# A minibinder against dTDP-4-dehydrorhamnose 3,5-epimerase

The target was dTDP-4-dehydrorhamnose 3,5-epimerase from the Terrabacteria group.

Target sequence: MLIVNFSLGCALLSTRRLGDNRGWFQINFSVRELQEAGLSFDHVEQLNHSYTEHAGVVRGLNYQADPYAQAKVVSCIAGAVYSVGVDITPSSETFGQWCGFQLTPENHQCMYVPRGYAHGFVTLSEKTELQYLTDNVYSHDHAKSIRYDDPNLAIDWTMGGVVRLRPDILSEKNRQAPLLRDAL

Starting binder: MEIELLRKYVTESGDKTLTLTRYRQASGSWVYVIVIRDNKTGKEDIMFMNSREFNASFERAKAYITQ

Predicted structure:
């Protein structure tokens, strides 16, 4: 597992696919390799899986409040996503800044999202499947959202006009989420 | 939307191309885009950010493709 790049506190991680005449093998995740790279993620608590029927659908921005804050390792296992992390740590020099990575099964990459970040994605294909590891358990009472279209965040979910959004397909929780300035 | 090329690097082998571009959103905000292209396969690694650290991100990508 190699770090392709850091952006803010997030990282784009590459895995190597070892192929022969039978197919291929890849290591999707290694706690030790993350820790050796200086990324905080000391154990896997959950492996989560989502399915999204349509392209252009946004999920997020989501986080959990302390003491249930989560780091995540996010993979696209079918289709394609644009995966975005937002620094929501109030003391951070990069508070309110965001980064995004295109994730596909074919690019063999995943995204590390540290604690103190909100996460969201937009689907780039029909029938998209996202899988992610967390280092803390889901807590309903601590699960929070920030408005994906917050004008002060200014996240470009269209990737420069490539993606046609489906804002009509949005969870009620994400639809009713506060702006960042009102959430924390 | 106008895309501006800021930096480009090609590995000595010619196997990989690294670009840094930016574009301006209607809001006036800049988005910085780093692309690593594998010239043999056409595979691209694409990273977007609104961070002021875009030059440091370019240097890290360059180090990644030269190791």
């Amino acid at each position: 597992m190699l770090i392709v790049n850091f952006s803010l506190g997030c990282a784009l991680l590459s895995t190597r696919r070892l192929g022969d005449n039978r197919g291929w093998f890849q290591i999707n995740f290694s706690v030790r390799e993350l820790q050796e790279a200086g990324l905080s993620f000391d154990h896997v608590e959950q492996l989560n899986h989502s399915y999204t029927e349509h392209a252009g659908v946004v999920r997020g921005l989501n986080y959990q409040a302390d003491p249930y804050a989560q780091a995540k390792v996010v993979s696209c296992i079918a289709g394609a996503v644009y995966s975005v992390g937002v620094d929501i740590t109030p003391s951070s020099e990069t508070f309110g800044q965001w980064c995004g990575f295109q994730l596909t099964p074919e690019n063999h990459q995943c995204m590390y999202v540290p604690r103190g970040y909100a996460h969201g994605f937009v689907t780039l294909s029909e029938k998209t499947e996202l899988q992610y590891l967390t280092d803390n358990v889901y807590s309903h009472d601590h699960a929070k959202s920030i408005r994906y279209d917050d004008p002060n965040l200014a996240i470009d979910w269209t990737m420069g006009g490539v993606v046609r959004l489906r804002p009509d397909i949005l969870s009620e929780k994400n639809r009713q989420a506060p702006l960042l300035r009102d959430a924390l | 939307m106008e895309i501006e090329l800021l930096r480009k690097y090609v590995t000595e082998s010619g196997d990989k191309t690294l670009t840094l571009t930016r574009y301006r959103q209607a809001s006036g905000s800049w988005v910085y885009v780093i692309v690593i292209r594998d010239n043999k396969t056409g595979k691209e690694d694409i990273m977007f950010m609104n961070s002021r650290e875009f030059n440091a991100s370019f240097e890290r990508a360059k180090a990644y493709i030269t190791q």

All structures and binding effects described here were computed, and none was measured.

## Q25->Y/F48->M/N50->F

The binder mutant Q25->Y/F48->M/N50->F gave a large predicted loss against the starting design, which remained the incumbent. Binder Q25 had hydrogen-bonded to the backbone of target A154, while binder F48 and N50, in strand 4 and the following loop, had paired backbones with target G100 and W98. The mutant could not be placed reliably, and no single mutation could be blamed.

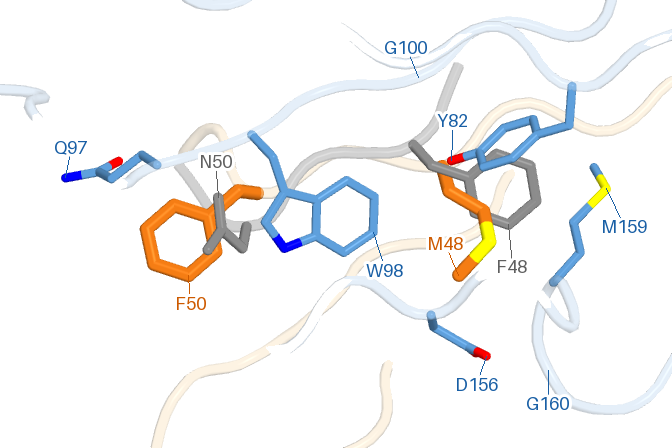
F48->M/N50->F near target Y82, W98 and G100, with old side chains gray, new ones orange and target residues blue. In every panel, a dashed line is a polar contact in that particular model; the text follows the consensus of the predictions, so the two can differ.

## S57->D

Predicted binding was weaker with S57->D. The serine, in the binder's helix, had only grazed target N5 and F6, whereas aspartate hydrogen-bonded to target S7. The new bond may not have repaid the cost of stripping water from a charged group.

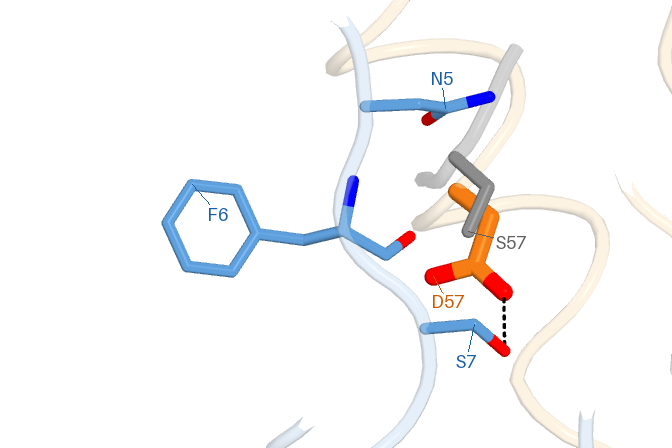
S57->D beside target N5, F6 and S7.

## Y23->R/A61->I/Y64->S

A large predicted loss followed Y23->R/A61->I/Y64->S. Binder Y23 had hydrogen-bonded to target D156 and G160, binder Y64 had rested against target I3 and V4, and binder A61 had scarcely reached target N5. No dependable binding arrangement emerged, possibly because aromatic contacts were removed from two separate patches.

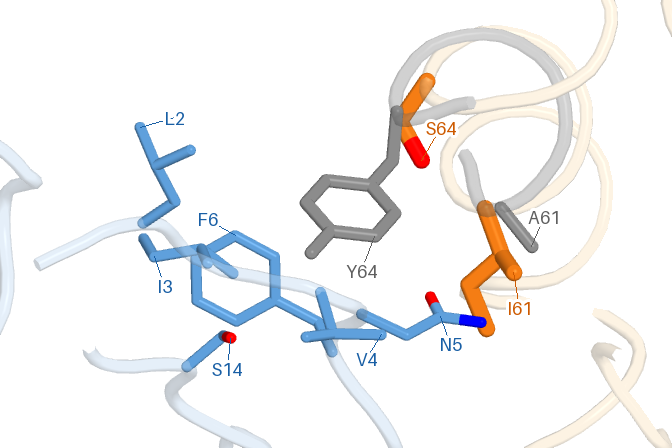
Y64->S/A61->I, overlaid on the incumbent's pose, near target I3, V4 and N5.

## F48->A

F48->A produced a predicted gain and became the incumbent. Alanine gave up the ring's contacts with target Y82 and M159 but kept the backbone hydrogen bond to target G100. Binder I46 now paired backbones with target Q102, and binder Y23 settled against target D156. The smaller side chain probably let strand 4 lie better along the target strand.

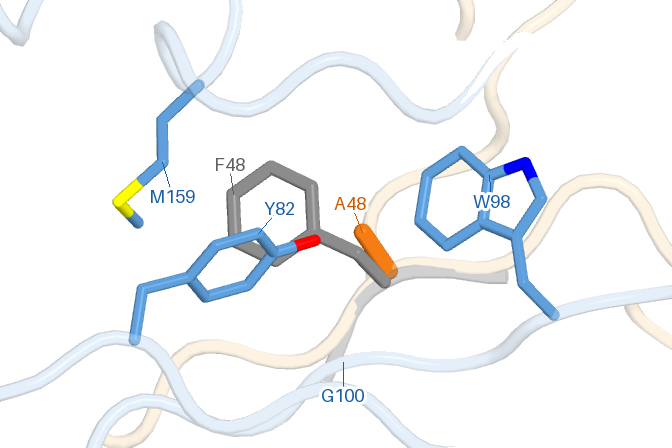
F48->A among target Y82, W98, G100 and M159.

## Y23->R/K43->M/D45->A

With Y23->R/K43->M/D45->A, predicted binding weakened. Arginine lost the tyrosine's hydrogen bonds to target D156 and G160, and alanine lost the aspartate's bond to target Q109. Methionine made closer contact with target E106 and N107 than lysine had, but this apparently did not replace the polar links.

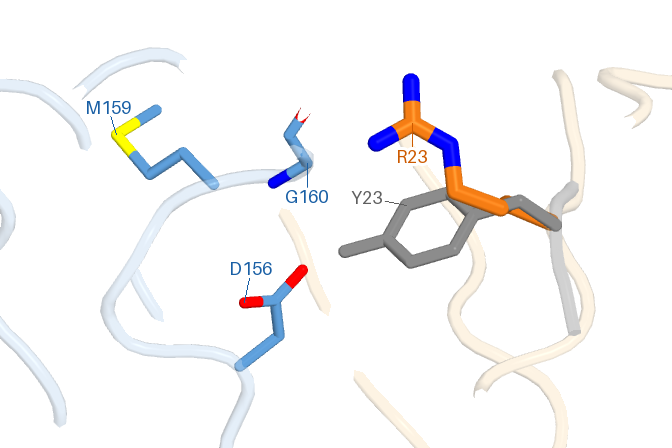
Y23->R near target D156, M159 and G160.

## I34->H/A48->R/R60->H

Predicted binding was much weaker for I34->H/A48->R/R60->H. Binder I34 had only brushed target N5, while binder R60 had lain against target N5 and F6. A long, charged residue at binder position 48 may have disrupted pairing with target G100, although the modelled complex was too uncertain to show this.

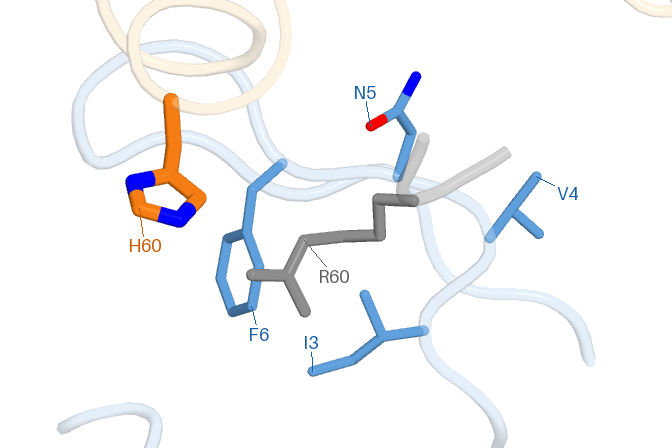
R60->H, superimposed on the incumbent's pose, beside target N5 and F6.

## A48->K/N50->V/R60->N

A48->K/N50->V/R60->N brought a large predicted loss. It put a charge beside the pairing with target G100, removed the asparagine side chain that had bonded to the backbone of target W98, and shortened the residue covering target N5 and F6. Any of these could have mattered, and the mutant had no trustworthy placement.

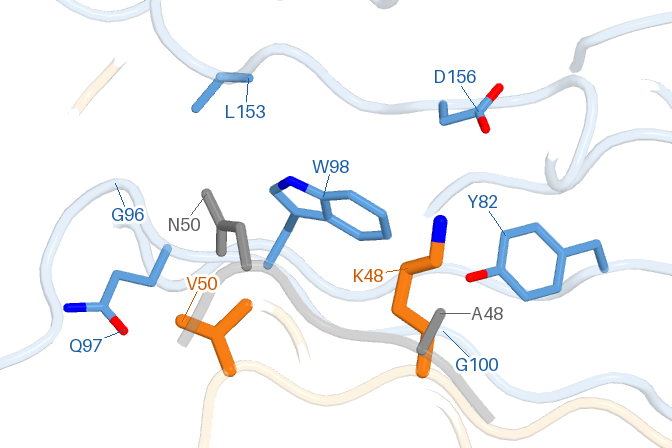
A48->K/N50->V near target Y82, Q97, W98 and G100.

## K43->Y/A48->H/E53->Y

The result of K43->Y/A48->H/E53->Y was a predicted loss. Both tyrosines replaced lightly engaged residues: binder Y43 met target E106 and N107, and binder Y53 hydrogen-bonded to target E93. Histidine bonded to target Y82 and pressed against target W98 and M159, while binder Y23 lost its packing against target D156. Bulk at position 48 may have unsettled the fit despite the added contacts.

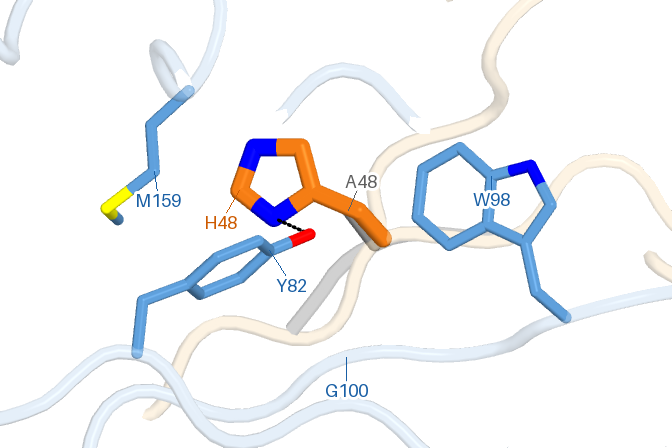
A48->H among target Y82, W98, G100 and M159.

## Q25->I/E53->L/R60->H

Predicted binding was stronger with Q25->I/E53->L/R60->H, and all three mutations were carried forward. Isoleucine traded a hydrogen bond to the backbone of target A154 for packing against target A154 and D156. Leucine lay against target T94, which glutamate had hardly reached, and histidine kept the arginine's contact with target F6. Binder M49 also gained contact with target S7. A nonpolar partner may have suited the threonine's methyl group, but no mutation was isolated.

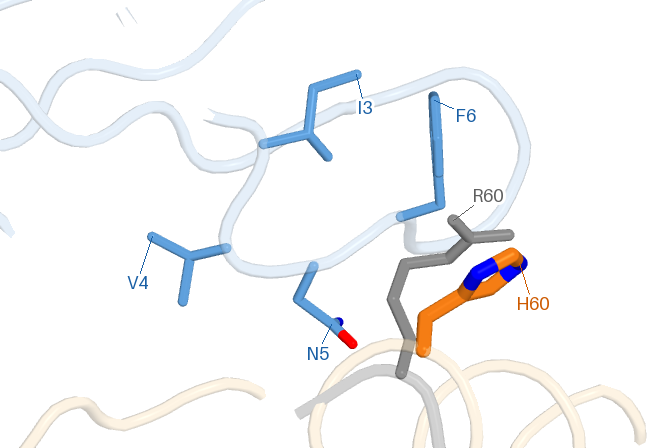
R60->H beside target I3, V4, N5 and F6.

## A48->S/A61->I/Y64->F

A48->S/A61->I/Y64->F weakened predicted binding sharply. Serine kept the pairing with target G100 and added a hydrogen bond to target Y82. Isoleucine, like alanine before it, made only glancing contact, and the ring at binder position 64 moved from target L2 and V4 to I3 and N5. Binder S57 lost its bond to the backbone of target F6, suggesting a less well seated helix.

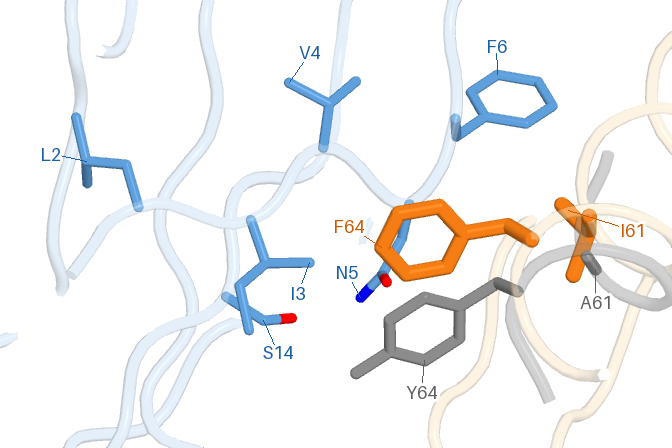
Y64->F/A61->I along target L2 through F6.

## I25->L/V31->R/S57->D

The predicted loss from I25->L/V31->R/S57->D was large. Leucine kept contact with target D156 but lost target A154, whose backbone bonded to the new arginine. Like valine, that arginine rested on target W98. Aspartate exchanged the serine's hydrogen bonds to target N5 and F6 for one to target S7, and probably contributed, given its earlier result alone.

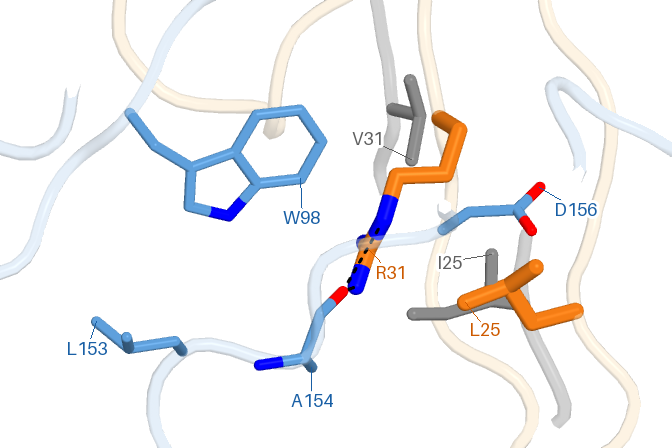
V31->R/I25->L near target W98, A154 and D156.

## I25->Q/F54->H/A61->T

I25->Q/F54->H/A61->T yielded a predicted gain and replaced the incumbent. Glutamine restored the original bond to the backbone of target A154. Where alanine had made little contact, threonine hydrogen-bonded to target N5 and the backbone of target V4, and neighbouring binder H60 gained a bond to the backbone of target I3. Satisfying these polar groups plausibly helped. Binder position 54 had no persistent target contact before or after, so contacts did not explain any part it played.

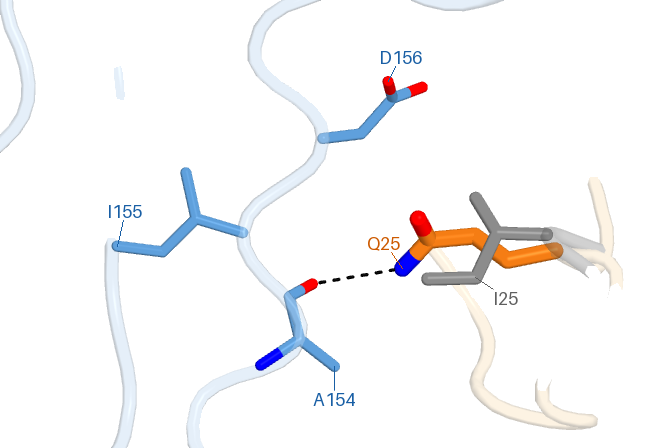
I25->Q beside target A154, I155 and D156.

## A48->Q/S51->Y/Y64->I

Predicted binding became far weaker with A48->Q/S51->Y/Y64->I. Glutamine reached target Y82, W98 and M159, tyrosine swapped the serine's bond to target Q97 for bonds to target S7 and L8, and isoleucine touched target I3 in place of L2. Meanwhile binder Y23, I46 and M49 each lost packing, as though the enlarged side chains had propped the surfaces apart.

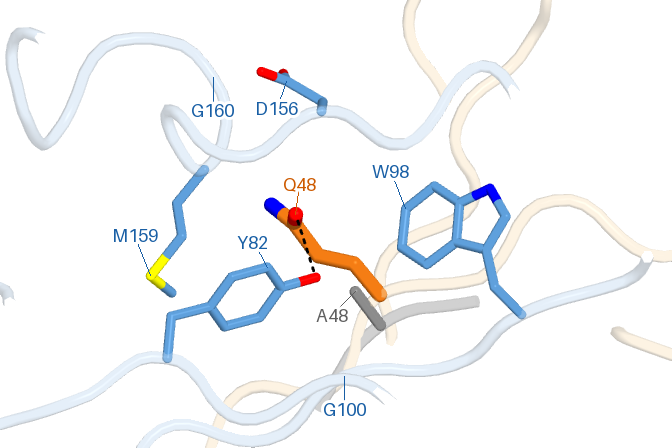
A48->Q among target Y82, W98, G100 and M159.

## M1->Q/N50->I/S57->L

M1->Q/N50->I/S57->L led to a predicted loss. Glutamine lost the methionine's contact with target G160, and isoleucine touched target C99 instead of hydrogen-bonding to target W98. Leucine lay against target N5 and F101 but lacked the serine's hydroxyl bonds. The binder shifted, gaining bonds to target Q102 while its Y23 parted from target G160, apparently a poor exchange.

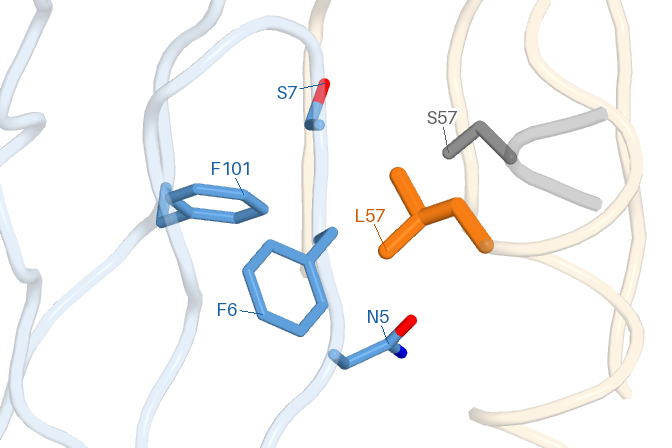
S57->L near target N5, F6, S7 and F101.

## S57->F

On its own, S57->F caused a large predicted loss. The ring spread over target N5, F6 and S7, but the serine's hydrogen bonds to target N5 and F6 disappeared. Binder M47 and M49 also lost contact with target N5 and S7, respectively. The site appeared to need a small polar group more than extra hydrophobic surface.

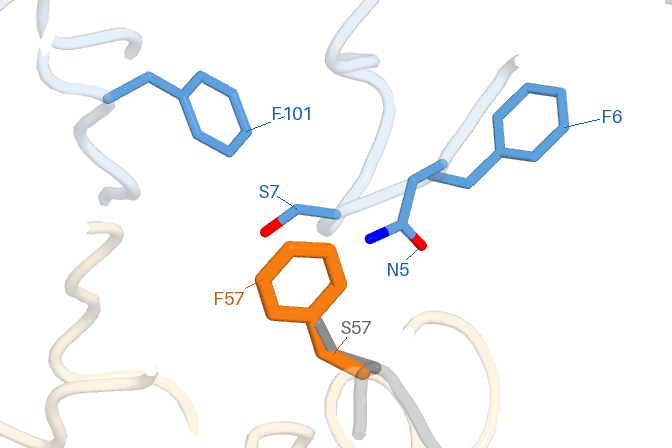
S57->F near target N5, F6, S7 and F101.

## The final design and the target's preferences

The best design carried F48->A/E53->L/F54->H/R60->H/A61->T, and its predicted binding was much stronger than that of the start.

Final binder: MEIELLRKYVTESGDKTLTLTRYRQASGSWVYVIVIRDNKTGKEDIMAMNSRLHNASFEHTKAYITQ

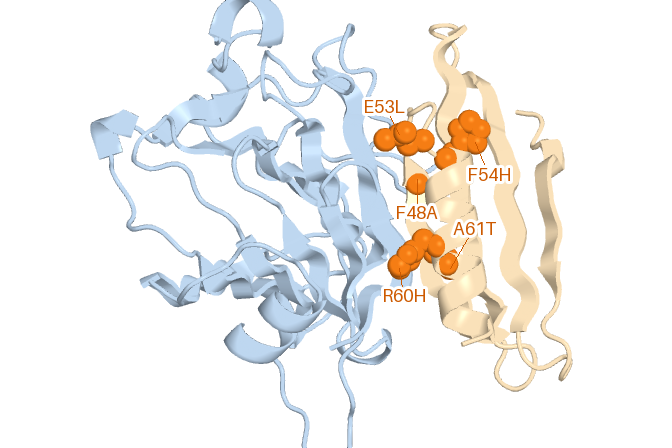
The whole final complex, with the target pale blue, the binder pale orange and side chains that differ from the start as orange spheres.

The predictions favored an interface built on backbone pairing, joining binder I46, A48 and N50 to target Q102, G100 and W98. Alanine was preferred to phenylalanine at position 48, and every mutant that replaced the alanine fared worse, though always with other mutations present.

Along target L2 through F6, they favored a binder helix with small hydrogen-bonding side chains at S57 and T61, accompanied by the rings of H60 and Y64. Elsewhere, polar binder Y23, Q25 and D45 bonded to target D156, A154 and Q109, while nonpolar binder V31, M47 and L53 covered target W98, F101 and T94. Only positions 48 and 57 were changed singly, so the other preferences were less certain.

The predictions argued against bulk or charge at binder positions 48 and 57, and against gaining side-chain contacts at the expense of the hydrogen bonds made by binder Y23, N50 and S57.